Target, a DUF2493 domain-containing protein from Hyphomicrobiales: MDIGHGNGVERVAVVGSRERLDRHAVEAAIAALPAGTIVVSGGCRGVDSWAADAARARGLPVTELLPDLGGVRSRGEASRRYHERNQQVVDAADRVIAFVAPSRKGGTEDTIRRAQRAGKPVQIA

Starting nanobody, numbered sequentially along the chain: QVQLVESGGGLVQPGGSLRLSCAASGFNSGNYFMTWVRQAPGKGPEWIADIFQDNPTIRDDSTKGRFTISRDNAKNTLYLQMTSLKPEDTALYYCTADRMDEDLMGFVVAYRGPGTQVTVSS

In silico complex, binder last:
Amino acid sequence: MDIGHGNGVERVAVVGSRERLDRHAVEAAIAALPAGTIVVSGGCRGVDSWAADAARARGLPVTELLPDLGGVRSRGEASRRYHERNQQVVDAADRVIAFVAPSRKGGTEDTIRRAQRAGKPVQIA
Amino acid sequence: QVQLVESGGGLVQPGGSLRLSCAASGFNSGNYFMTWVRQAPGKGPEWIADIFQDNPTIRDDSTKGRFTISRDNAKNTLYLQMTSLKPEDTALYYCTADRMDEDLMGFVVAYRGPGTQVTVSS
């Protein structure tokens, strides 16, 4: 039974580059979410953590999706587990707010591409 | 202050054993790929072994079966147990700590120690 995306309940993934230093921009984005919004976070340092902290301070539920690094023996295998986590973040969200770096490279961009492929709205911050 | 400091090197006869240590301070090494690398004079670096969490891997076939990598998370210290040492093992041995860079979706060398010399001579 699928009851996770009922009327009036929205799941919003907040992701971003570790190059972003503007914590207050992330806090403002969380403050603007409707009451009851579920914040989906990948658990990284920086934007992901700031979003989760702000969501918790506001009393919003937080879903934290960490990569499964069990049994990893190579750097390549670890990297694949992080990519799988990015897909899980997109799968769990109705839309994405992405705090991008000027370089437009890396894990945040991977998440944006996955969201676009899934037809999910992406707000570039 | 972040540091990696190796110790335990020295002069040893062929067939001997040494245990190298790499003490980490200023960060939790348990979240890093920790690697032993060696470099002999006039040669390039040679990746010997690494460990992530509790999962060691020997990278150099010539040391497989003779060298063992391990870590003690309570002491924040990486080890290389070396047995059946040969003159060919003579080198500067150093450790690195590689951090996951979520922007690159890959690991980068975050820290490197100055190394400890191992000399195997009859």

All structures and effects on binding were computed rather than measured, and reflect how a structure prediction model judged each interface.

## N55L and R59Y

The first mutant combined N55L and R59Y in CDR2, and it ranked lower than the starting nanobody. Binder Asn55 and Arg59 had hydrogen-bonded to the backbone of target Val72 and Arg73, respectively, although Arg59 also lay near the like-charged target Arg75. A leucine side chain cannot hydrogen-bond, which may have mattered, but the mutant could not be placed reliably. The start remained the working design.

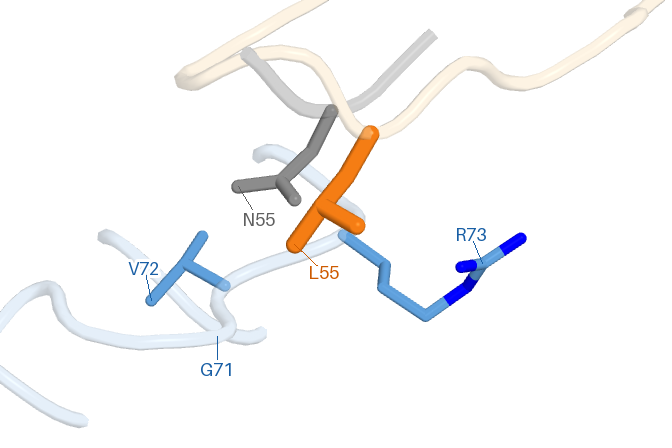
N55L beside target Gly71, Val72 and Arg73, with the old side chain in gray, the new one in orange and target residues in blue. Dashes in these pictures mark polar contacts in a single prediction; some don't hold up in repeat predictions, and the text doesn't count them.

## T57E and F107D

Pairing T57E in CDR2 with F107D in CDR3 had a negative predicted effect. Binder Thr57 had only grazed target Arg73, whereas Phe107 had rested against target Arg75 and Ala78. No dependable binding geometry emerged. Losing the aromatic surface may have outweighed any attraction between the new carboxylates and these arginines.

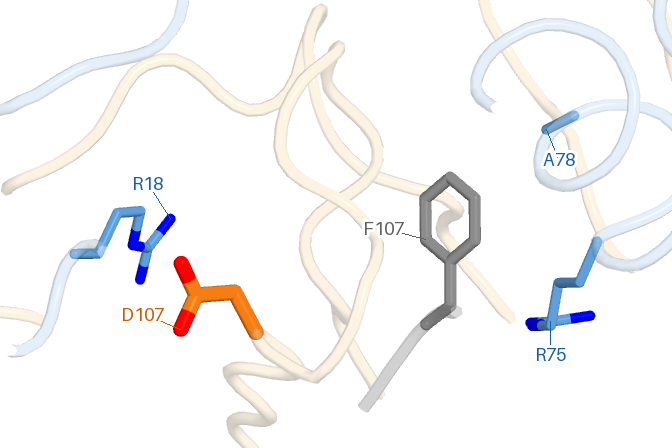
F107D overlaid on the earlier design's pose, with target Arg18, Arg75 and Ala78.

## F33Y

The single CDR1 substitution F33Y was predicted to bind far worse. Binder Phe33 had lain along the target stretch from Val72 to Arg75. Tyrosine adds only a hydroxyl, so this site probably accommodated extra bulk or polarity poorly, though the mutant's placement was too uncertain to show how.

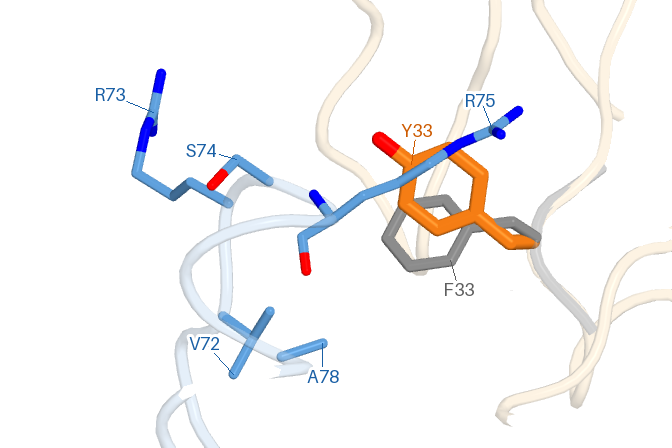
F33Y next to target Val72, Arg73, Ser74 and Arg75.

## N55P and V109I

The calculation disfavored N55P in CDR2 together with V109I in CDR3. Binder Asn55 had touched target Gly71 and Arg73 and hydrogen-bonded to the Val72 backbone, while binder Val109 had no consistent partner. Proline removes the side-chain amide and restricts the loop, but without a trustworthy model of the complex, neither substitution could be blamed alone.

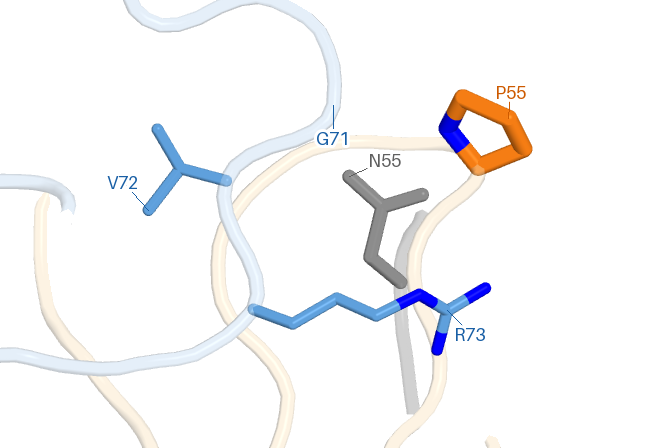
N55P superimposed on the earlier design's pose, near target Gly71, Val72 and Arg73.

## D98E and L104I

With D98E and L104I in CDR3, the mutant ranked higher and became the working design. Binder Glu98 kept the salt bridge that aspartate had made with target Arg75, and neither residue at position 104 held a steady contact. Binder Asp103 lost its backbone hydrogen bond to target Gly106. Glutamate's longer reach may have suited the salt bridge, but the contacts did not explain the gain.

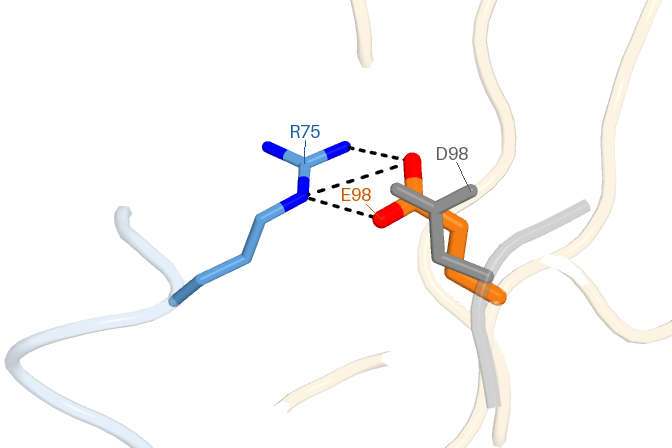
D98E alongside target Arg75.

## E98Y and M100K

The CDR3 pair E98Y and M100K was predicted to be strongly deleterious. Binder Glu98 had paired with target Arg75, and Met100 had leaned on target Ser79 and Tyr82. The new contacts were unresolved, but removing an acid and adding a base plausibly made a poor match for this arginine-rich surface.

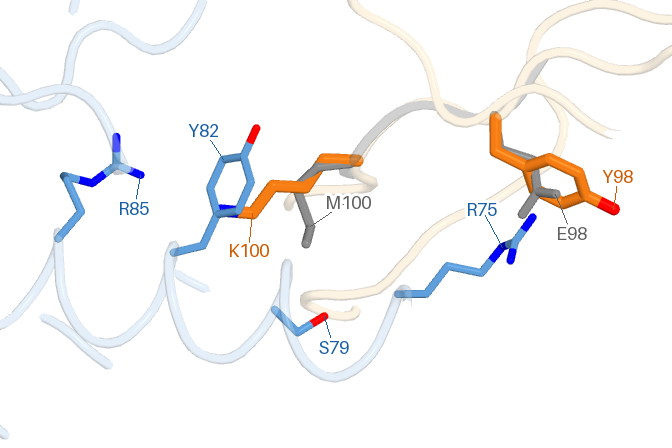
E98Y and M100K laid over the earlier design's pose, with target Arg75, Ser79, Tyr82 and Arg85.

## F33E and E102D

A mutant carrying F33E in CDR1 and E102D in CDR3 ranked far lower. Binder Phe33 had covered target Arg73 through Arg75. Binder Glu102 had contacted target Tyr82, formed a salt bridge with Arg85 and shared a backbone hydrogen bond with Gly107. The model found no convincing arrangement, and the lost ring, the shorter acid or both could have been responsible.

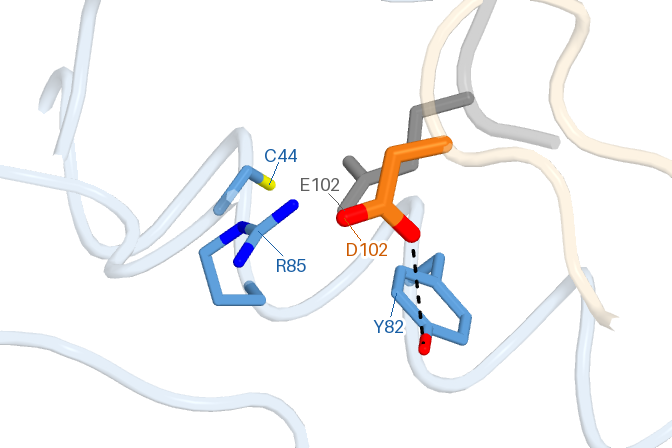
E102D among target Cys44, Tyr82 and Arg85.

## N55E and E102W

The predicted effect of N55E in CDR2 with E102W in CDR3 was positive, and both entered the working design. Binder Glu55 exchanged asparagine's hydrogen bond to target Val72 for a salt bridge with Arg73.

Binder Trp102 gave up the salt bridge to target Arg85 but kept the backbone bond to Gly107. It nestled against target Arg18, Cys44, Asn86, Gly107 and Thr108, and hydrogen-bonded to Thr108 and the Gly16 backbone. Binder Asp103 also gained packing against target Ser17. Tryptophan's broad ring and polar NH seemed suited to this partly polar site, although either substitution could have driven the gain.

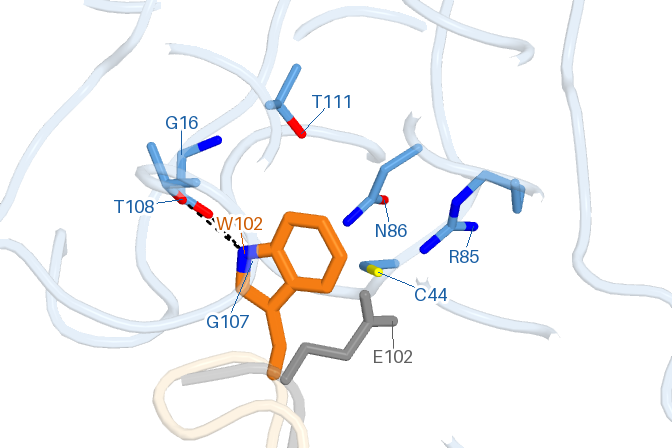
E102W with target Gly16, Cys44, Arg85, Asn86, Gly107 and Thr108.

## F33Y in the new background

Repeated on the updated working design, F33Y was strongly disfavored by the calculation. Binder Tyr33 hydrogen-bonded to the backbone of target Ser74 and Arg75 and still lay against Arg75, but lost phenylalanine's packing with Arg73 and Ser74. Binder Asp103 also lost its packing against target Ser17. The new hydrogen bonds apparently did not repay the loss of a close nonpolar fit.

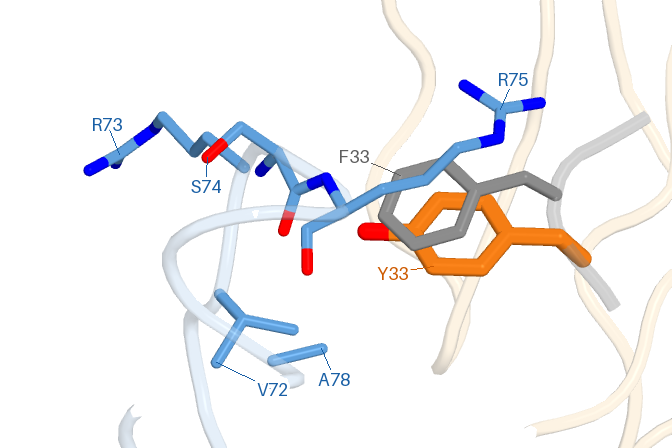
F33Y beside target Val72 through Arg75 and Ala78.

## F52I and W102Q

Combining F52I in CDR2 and W102Q in CDR3 gave a mutant predicted to bind much worse. Binder Phe52 had sat against target Leu69 and Val72, and Trp102 had occupied the site around target Cys44 and Thr108. Both replacements were smaller and nonaromatic, which suggested lost packing, though no reliable complex was available to confirm it.

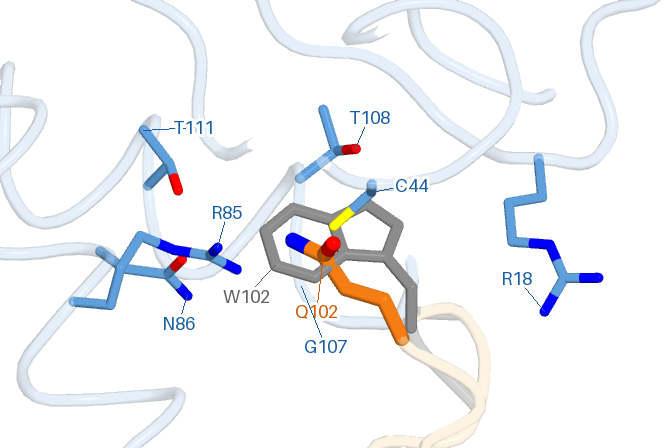
W102Q amid target Arg18, Cys44, Asn86, Gly107 and Thr108.

## P56L and M105R

P56L in CDR2 plus M105R in CDR3 had a large negative predicted effect. Binder Pro56 had made only marginal contact with target Arg73, while Met105 had fitted against target Tyr82, His83, Gly106 and Gly107. The mutant's position remained uncertain. A charged group may have been unwelcome in methionine's place, or losing proline may have loosened CDR2.

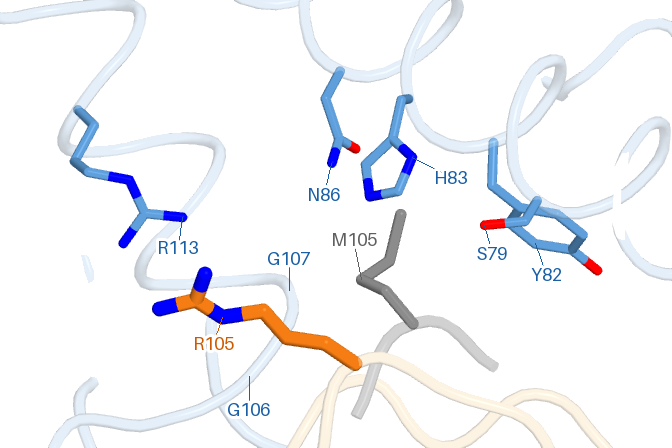
M105R near target Tyr82, His83, Gly106, Gly107 and Arg113.

## I104L and F107L

The CDR3 substitutions I104L and F107L together ranked far below the working design. Binder Ile104 had just brushed target Lys105 and Gly106, and Phe107 had pressed against target Arg75 and Ala78. Leucine is hydrophobic but lacks a flat face to lay against arginine. That offered a possible explanation, but the complex was poorly defined and the substitutions were not separated.

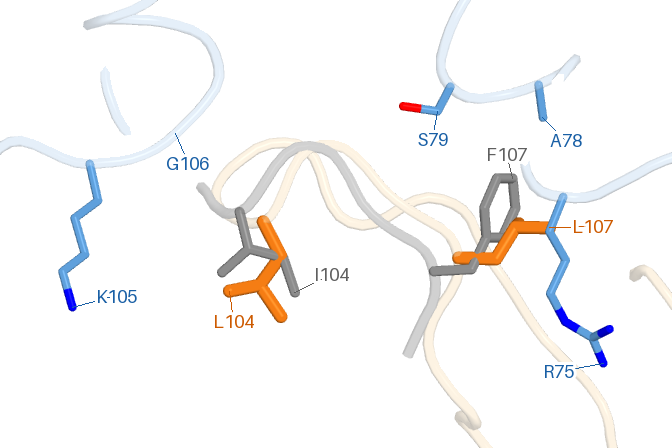
I104L and F107L with target Arg75, Ala78, Ser79, Lys105 and Gly106.

## T57W and M105N

The calculation heavily disfavored T57W in CDR2 with M105N in CDR3. Binder Thr57 had been at the fringe of target Arg73, and Met105 had supplied a flexible nonpolar surface to target Tyr82 and His83. Short, polar asparagine may have filled that space poorly, or tryptophan may have crowded CDR2. No credible docking emerged to distinguish these possibilities.

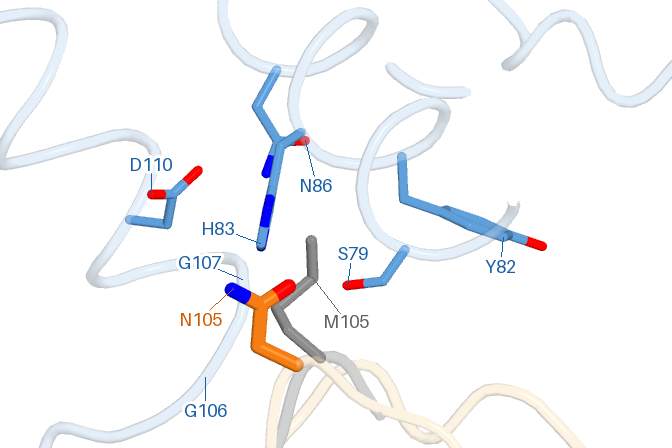
M105N next to target Tyr82, His83, Gly106 and Gly107.

## E98D and W102E

E98D and W102E, which restored the starting residues at these CDR3 positions, were jointly predicted to be highly deleterious. Binder Asp98 kept the salt bridge to target Arg75 but lost glutamate's packing against it. Binder Glu102 regained the bridge to target Arg85 while forfeiting tryptophan's contacts with Gly16, Arg18, Asn86 and Thr108. Binder Asp103 also lost its hydrogen bond and packing with target Ser17. Charge pairing apparently could not replace the fit of the larger side chains.

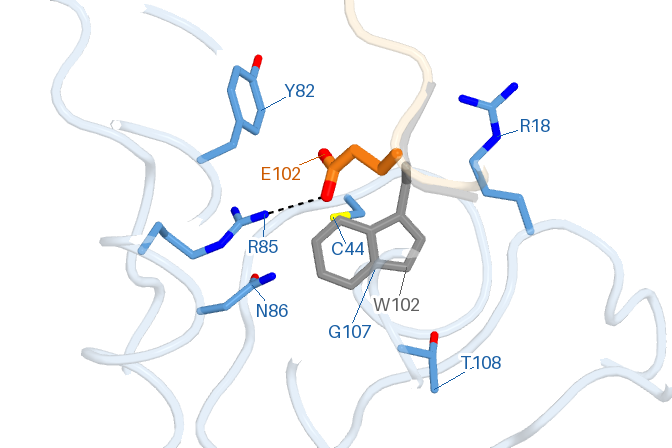
W102E among target Arg18, Cys44, Tyr82, Arg85 and Thr108.

## M100F

On its own, M100F in CDR3 was predicted to be beneficial, and it was kept. Binder Phe100 met the same helical target residues as methionine had, Ser79 and Tyr82. The contacts therefore did not explain the gain, although a rigid aromatic ring may have fitted better against the tyrosine.

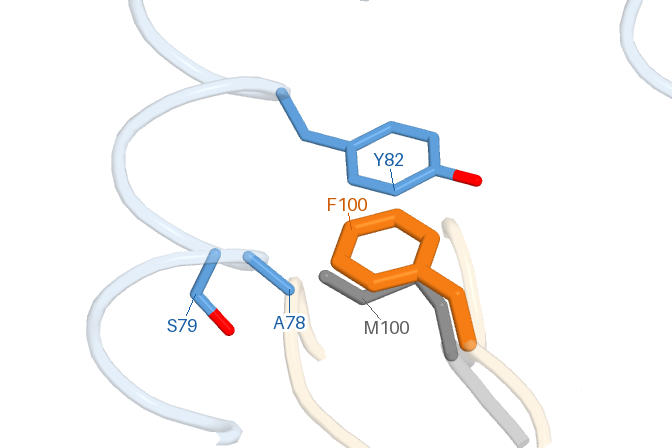
M100F beside target Ala78, Ser79 and Tyr82.

## The final design and what the predictions favored

The best design overall carried N55E, D98E, M100F, E102W and L104I. It ranked far higher than the start, and its interface was predicted with moderate confidence.

Final sequence: QVQLVESGGGLVQPGGSLRLSCAASGFNSGNYFMTWVRQAPGKGPEWIADIFQDEPTIRDDSTKGRFTISRDNAKNTLYLQMTSLKPEDTALYYCTAERFDWDIMGFVVAYRGPGTQVTVSS

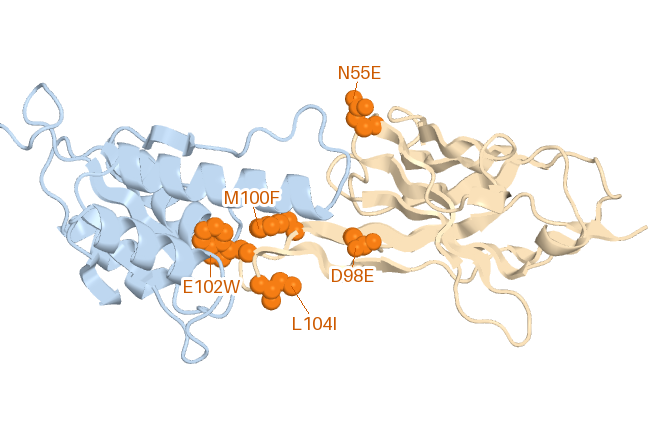
The whole final complex, with the target in pale blue, the binder in pale orange and side chains that differ from the start as orange spheres.

The predictions favored a binder that surrounded target Arg75 with acids at positions 50 and 98, a hydrogen-bonding threonine at 35 and phenylalanines at 33 and 107. Along the neighboring target loop, binder Phe52 covered Leu69 and Val72, while binder Glu55 paired with Arg73. In CDR3, the preferred combination placed Phe100 and Met105 against target Tyr82, the bulky Trp102 near target Cys44 and Thr108, and Asp103 within hydrogen-bonding reach of target Ser17.

Only the preferences for phenylalanine at binder positions 33 and 100 were isolated by single substitutions; the rest were inferred from paired changes or modelled contacts. On that evidence, the predictions argued against adding polarity at 33 or 105, giving up the rings at 52, 102 or 107, and removing the acid at 98. Even on this arginine-rich target, they favored acidic side chains alongside aromatic packing and disfavored mutants that traded a ring for a charge.